Mutations in a minibinder against a bacterial DNA methyltransferase-related protein

The target was a bacterial methylated-DNA-[protein]-cysteine S-methyltransferase DNA binding domain-containing protein.

Target sequence: MQPFTRAVIEQIKSIPPGKVMTYGGVAAAAGSPRAARQVVRILHSMSAKYELPWHRVVNAKGEIALHDDESRFLQQSLLEDEGVEIGIGGRIDLAVYGI

Starting binder sequence: SGSRLLEAMVKIGRGELPREEAKRRLVDLVRNDAEGRRRAIKSFPNYPHRQFLRHFFKHMRRAKTEEEVEELFDILAKMAKRHLPVVEEVFRAN

Co-folded model of the target and the binder:
Amino acid sequence: MQPFTRAVIEQIKSIPPGKVMTYGGVAAAAGSPRAARQVVRILHSMSAKYELPWHRVVNAKGEIALHDDESRFLQQSLLEDEGVEIGIGGRIDLAVYGI
Amino acid sequence: SGSRLLEAMVKIGRGELPREEAKRRLVDLVRNDAEGRRRAIKSFPNYPHRQFLRHFFKHMRRAKTEEEVEELFDILAKMAKRHLPVVEEVFRAN
């Protein structure tokens, strides 16, 4: 496993319930601030294997990444169960919930 | 097969039922067939499909308005169509 990939996995695992990080924030914390797209790929390929809290990672606007309705529904439901308020347009207040 | 809930999901994914009949059947089975819900959750192969079903069933059982039911039905129908081979395999196994 590449060092960056390991660092991304560790960073995502550390996001506490009720908090979120952006894809760019995860990339920066893992040592490569410009690698947000690689974070997206790691989440896509490794979330099931490592049981990652993928639902706690959002885009730079605090929006749920929407590739399909079932994944959007699940991410929103998981965050709401953790006490995250999701506003109009699926936007999360990063000043309140971001880390 | 034995599971009416899984059969309904297959038929919804295949588009074999008129929409209003499919919706009524899904709502009735999700609300009233606890064994069907448990078998569906248990039988789907992995995270996140199992998590999706658990949360979907919770929301459908709690839905109070026709708008909520319509929205949840559309989410399930899209999932069943997108993942039809998986839904069919789970149904055949149960």

All structures and binding effects described here were predicted by computation, and none was measured in a laboratory.

(1) For Y47L+L72I, predicted binding to the target was lower than for the starting design, which remained the running best. Binder Y47, in helix 4, had rested against target W54, and binder L72, in helix 5, against target F73. The candidate could not be placed reliably on the target. Either mutation may have disturbed packing on an aromatic ring, but their effects were not separated.

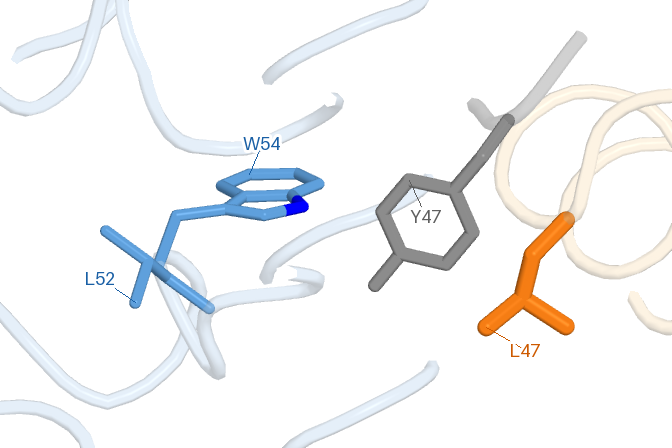
Binder mutation Y47L is shown with target L52 and W54, with the old side chain gray, the new one orange and target residues blue. Throughout, dashed lines are the polar contacts of just the one model drawn; the text follows the consensus of the predictions, so the two can differ.

(2) Predicted affinity increased following H59N+M79F, and this candidate became the running best. Binder N59 kept the histidine's contact with target F73 and added a hydrogen bond to target S77, while binder F79 lay against target E70 as the methionine had. Binder H55 and F56 also gained contact with target F73, although binder R82 stopped packing against target D68. Fuller enclosure of the target ring and the new hydrogen bond may have helped, but neither mutation could be credited alone.

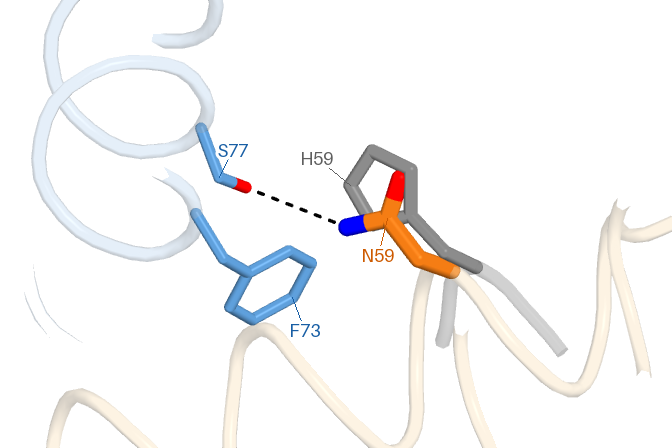
Binder mutation H59N is shown with target F73 and S77.

(3) With I75M included, the binder was predicted to fall far short of the running best, and the mutation was dropped. Binder I75 had packed against target F73, whereas the candidate gave no dependable model of the complex. A compact, branched side chain may support that ring better than a longer, flexible methionine.

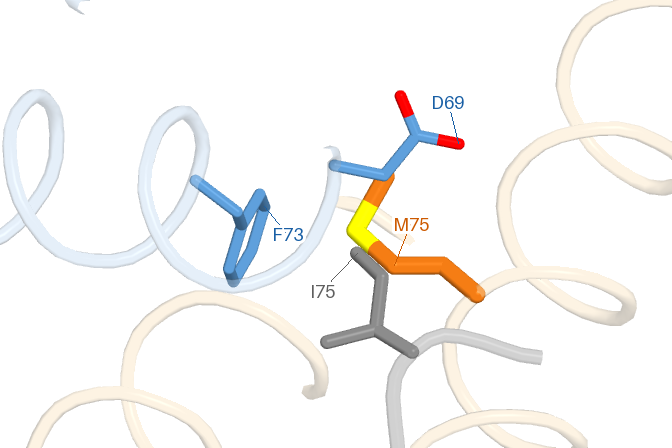
Binder mutation I75M is shown near target D69 and F73.

(4) Set against the running best, Q51F performed far worse in the prediction and was not kept. Binder Q51 had touched target L74. Although phenylalanine is generally a reasonable partner for leucine, no trustworthy binding arrangement emerged, so there were no new contacts to explain the loss.

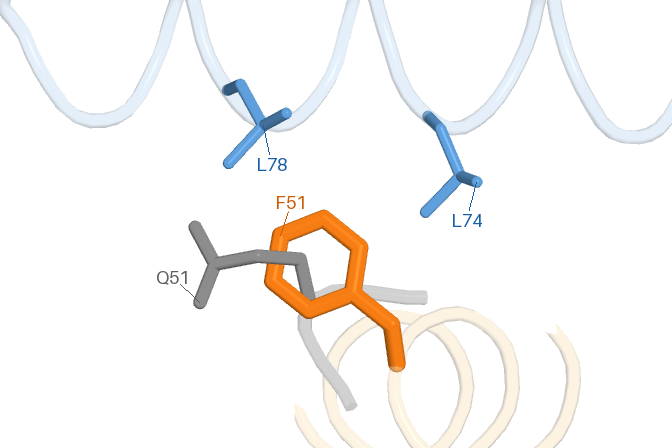
Binder mutation Q51F is shown with target L74 and L78.

(5) Q51F+R82K seemed to diminish predicted affinity, and both mutations were discarded. Binder F51 reached target L78 as well as L74, and binder R62 gained a salt bridge to target D81. Binder R82 had paired with both target D68 and E70, but lysine kept only E70. The added hydrophobic contact thus brought no net benefit. Both candidates carrying F51 fell behind, suggesting that glutamine suited this position better.

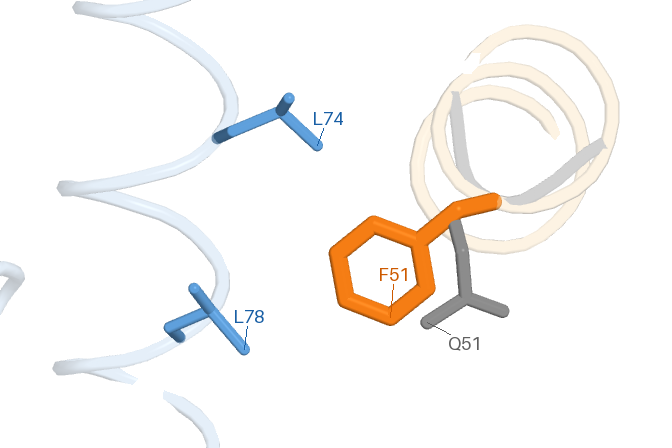
Binder mutation Q51F is shown with target L74 and L78, with the old binder laid onto the new pose.

(6) For K78Y, computed binding held steady, and the running best retained its lysine. Binder K78 had formed a salt bridge with target D69. Tyrosine instead hydrogen-bonded to target D68 and lay against target D68 and E70. These contacts with the same acidic stretch apparently made up for the lost charge pair.

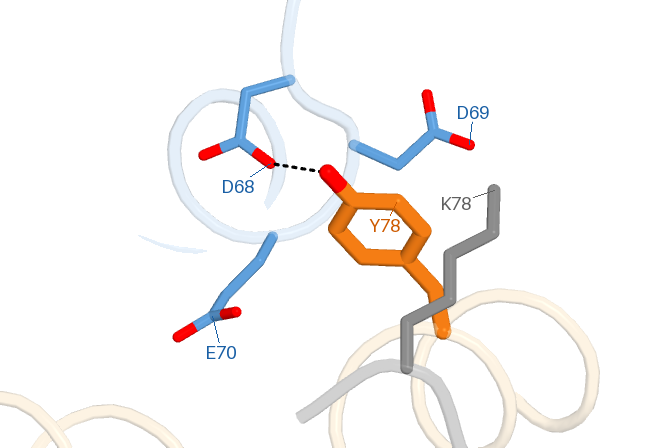
Binder mutation K78Y is shown with target D68, D69 and E70.

(7) Modelled affinity decreased following K58Y, which was not carried forward. Binder K58 had formed a salt bridge with target D81, whereas tyrosine found no lasting partner on the target. Binder H55 also lost contact with target L74. Unlike the exchange at binder position 78, this one removed a charge pair without replacing it, which probably explained the decline.

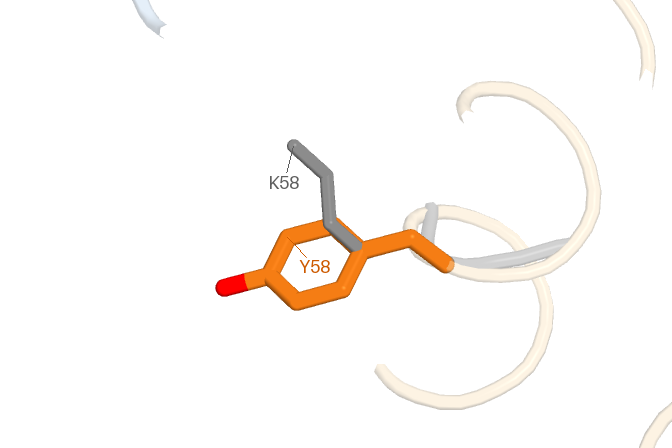
Binder mutation K58Y is shown with the old binder laid onto the new pose and no target residue close enough to draw.

(8) A binder carrying F79L was expected to trail the running best by a wide margin, so phenylalanine stayed. Binder F79 had rested on target E70, and with leucine the binding geometry became uncertain. A branched leucine may cover the glutamate side chain less well than either a flat ring or the original, longer methionine.

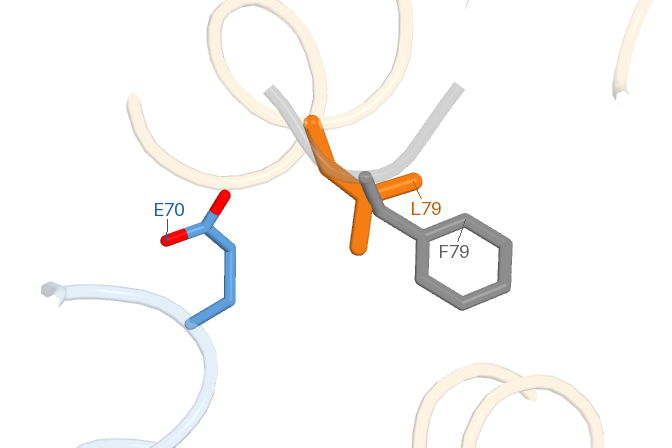
Binder mutation F79L is shown beside target E70.

(9) Compared with the running best, H55Q performed far better in the prediction, and the candidate took its place. Binder Q55 preserved the histidine's packing against target F73, L74, S77 and L78 and its hydrogen bond to S77. It added a hydrogen bond to target D81, against which binder K58 now also packed. The flexible amide appeared to satisfy the polar groups on this target helix without giving up their hydrophobic neighbors.

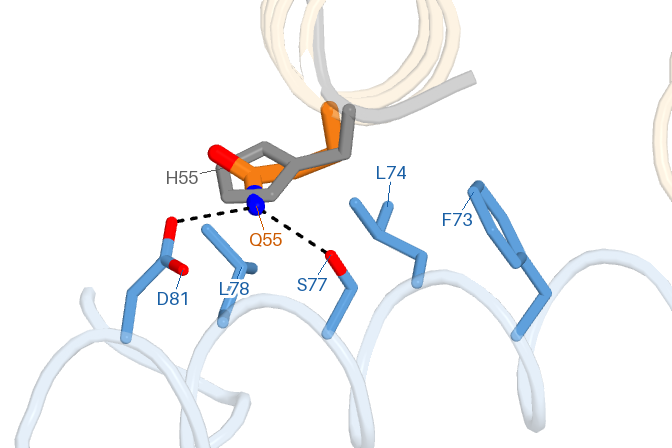
Binder mutation H55Q is shown with target F73, L74, S77, L78 and D81.

(10) P48L appeared to enhance predicted affinity greatly and was added to the running best. Binder P48 had touched only target A48, while leucine reached target W54 as well. The larger aliphatic side chain probably buried part of the tryptophan ring. Replacing proline may also have eased the backbone of binder helix 4, although the contacts could not establish this.

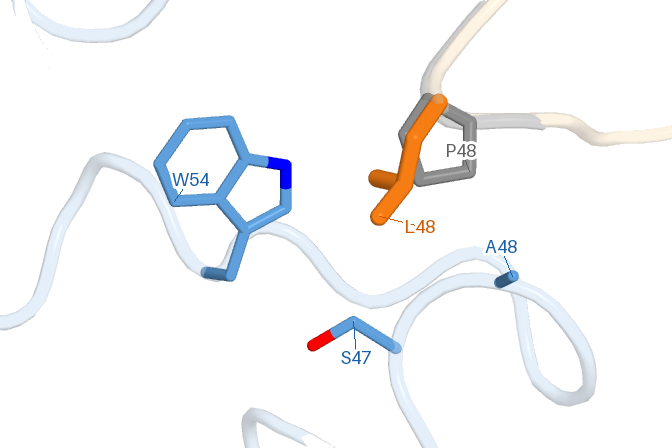
Binder mutation P48L is shown with target S47, A48 and W54.

(11) For Y47N+H83R, predicted binding was much lower, and neither mutation was retained. In the running best, binder Y47 lay against target A48 and E51, but asparagine kept only E51. Binder R83 replaced the histidine's hydrogen bond to target E70 with a salt bridge. Elsewhere, binder R50 lost its salt bridge to target E51, binder Q51 its hydrogen bond to target W54, and binder K58 its packing on target D81. The tyrosine may have steadied its neighbors against the target loop, but an effect of H83R could not be excluded.

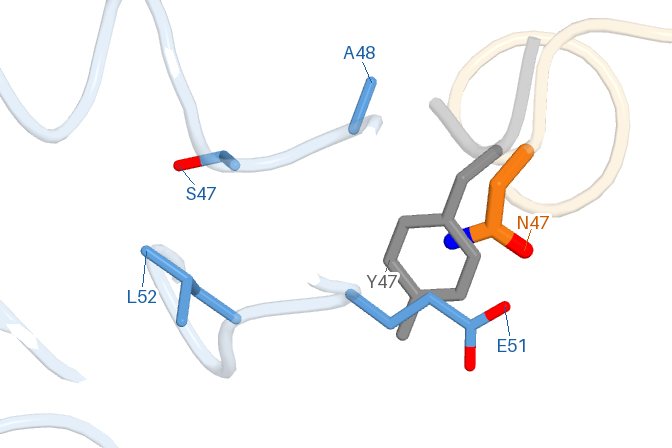
Binder mutation Y47N is shown with target S47, A48, E51 and L52.

(12) Relative to the running best, computed affinity decreased following L48R, so leucine was kept. Binder R48 still lay against target W54 and formed a hydrogen bond to target S71, but it no longer touched target A48. The new bond presumably did not repay the lost packing and the cost of placing a charge in a largely nonpolar spot.

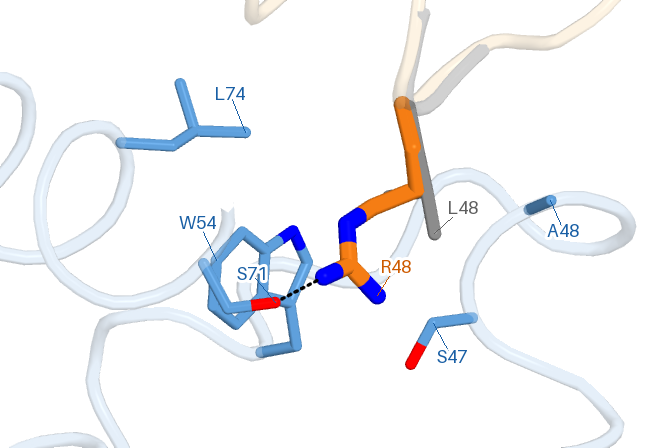
Binder mutation L48R is shown with target S47, A48, W54, S71 and L74.

(13) With R82K alone, the binder was predicted to track the running best closely, and arginine stayed. Binder R82 had formed salt bridges with target D68 and E70, whereas lysine only grazed them. These charge pairs therefore seemed to contribute little, perhaps because water competed for them. The result also pointed to Q51F as the likelier liability in candidate 5, although the running best had since changed.

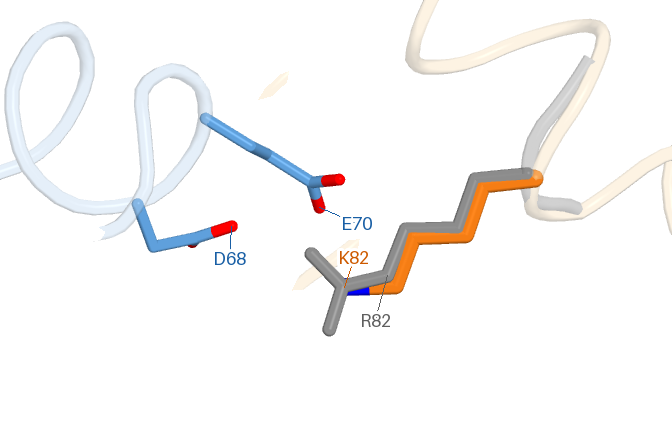
Binder mutation R82K is shown with target D68 and E70.

(14) In predicted binding, Q55K stood below the running best, and it was rejected. Binder K55 kept the packing against target F73, L74, S77 and L78, but traded the glutamine's hydrogen bonds to target S77 and D81 for a salt bridge to D81. Binder K58 also stopped packing on that aspartate. A neutral amide may be easier than a charged amine to accommodate in such a closely packed position.

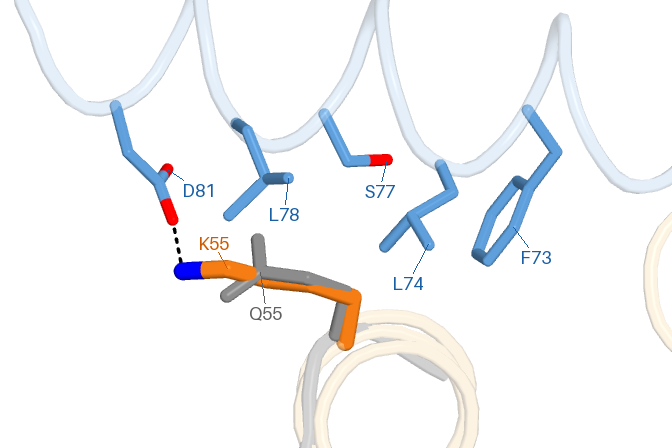
Binder mutation Q55K is shown with target F73, L74, S77, L78 and D81.

(15) N59Q seemed to leave predicted affinity intact, and the running best was unchanged. Binder Q59 reproduced the asparagine's packing on target F73 and its hydrogen bond to target S77, suggesting that an amide of either length would serve. Binder K58 again lost its packing on target D81, this time without evident cost, so that loss alone was unlikely to explain candidate 14.

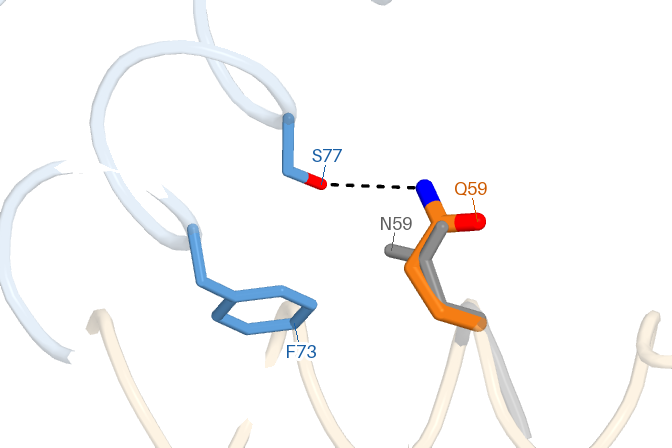
Binder mutation N59Q is shown with target F73 and S77.

(16) For F79Y, modelled binding was about the same, and the mutation was not adopted. Binder Y79 rested on target E70 just as phenylalanine had, and its hydroxyl found no new target partner. Together with the result for leucine, this suggested that either aromatic ring supplied a suitable packing surface.

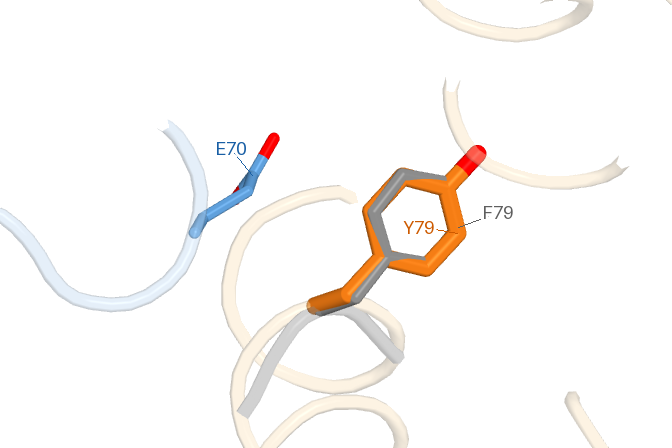
Binder mutation F79Y is shown beside target E70.

(17) Predicted affinity fell sharply following Y47K+R50H, and the candidate was set aside. Binder K47 only brushed target E51, where tyrosine had packed against both target A48 and E51. Binder H50 lost the arginine's salt bridge to target E51 and made no persistent contact in its place. The hydrogen bond from binder Q51 to target W54 also disappeared. As in candidate 11, a looser hold on the target loop was a plausible cause, but it could not be assigned to either mutation alone.

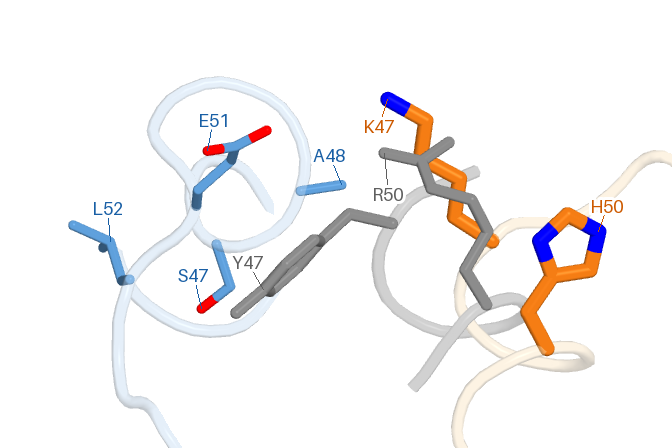
Binder mutations Y47K+R50H are shown with target S47, A48, E51 and L52.

(18) With F56D included, the binder was expected to underperform the running best severely, and phenylalanine was retained. Binder F56 had packed against target F73, and the candidate could not be positioned with any certainty. Aspartate probably removed hydrophobic support from that ring while bringing a negative charge toward an already acidic surface. It may also have destabilized the binder's own fold.

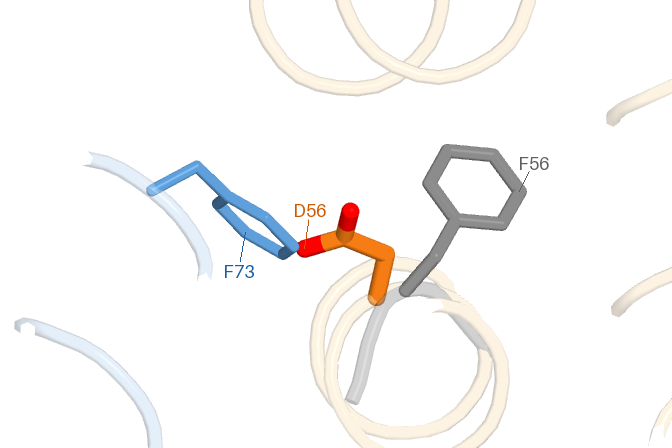
Binder mutation F56D is shown with target F73, with the variant laid onto the earlier design's pose.

(19) Judged against the running best, Q55R gave weaker predicted binding and was not kept. Binder R55 maintained the packing on target F73, L74, S77 and L78 and hydrogen-bonded to both the side chain and backbone of S77. It also packed against and formed a salt bridge with target D81, on which binder K58 no longer packed. These extensive contacts did not explain the decline. As with lysine, the cost of partly burying a longer, charged side chain may have outweighed them.

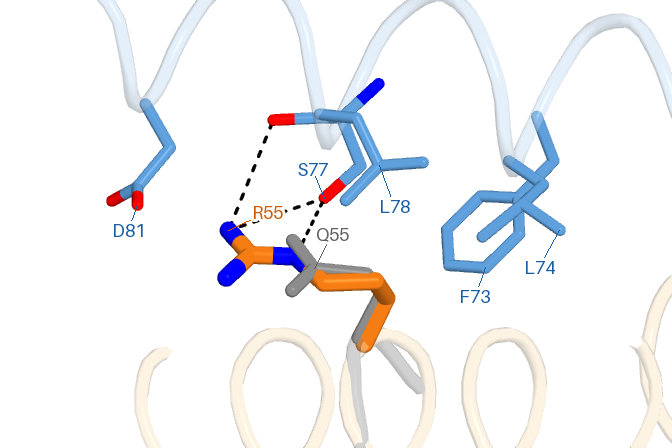
Binder mutation Q55R is shown with target F73, L74, S77, L78 and D81.

The best design overall was candidate 10, which carried P48L+H55Q+H59N+M79F. It was predicted to bind far better than the starting design, and its interface was modelled with confidence.

Final binder sequence: SGSRLLEAMVKIGRGELPREEAKRRLVDLVRNDAEGRRRAIKSFPNYLHRQFLRQFFKNMRRAKTEEEVEELFDILAKFAKRHLPVVEEVFRAN

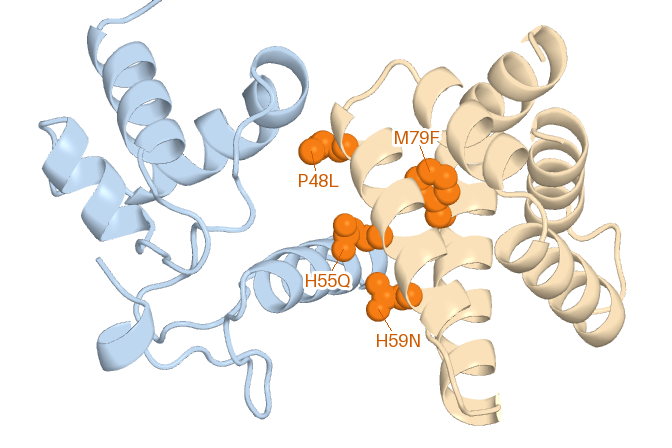
The whole final complex is shown with the target pale blue, the binder pale orange and the side chains that differ from the start as orange spheres.

The predictions favored a binder that enclosed target F73 with hydrophobic side chains, here binder F52, F56, L72 and I75, and met the polar groups of the same target helix with neutral amides. Glutamine was the best residue tried at binder position 55, where it hydrogen-bonded to target S77 and D81, and either asparagine or glutamine served at position 59. The other large predicted gain came from leucine at binder position 48, spanning target A48 and W54.

Around this center, the predictions favored lysine at binder position 58 opposite target D81, and accepted phenylalanine or tyrosine at binder position 79 against target E70. They also supported keeping binder Y47, R50 and Q51 near target E51 and W54, although positions 47 and 50 were changed only in double mutants. Binder positions 78 and 82, facing the acidic target residues D68 to E70, tolerated tyrosine and lysine, respectively.

The predictions disfavored a positive charge at binder position 48 or 55, aspartate at 56, phenylalanine at 51, tyrosine at 58, methionine at 75 and leucine at 79. Additional contacts did not by themselves improve predicted binding. The largest gains came from uncharged side chains that kept the existing contacts and reached a further, chemically suitable partner.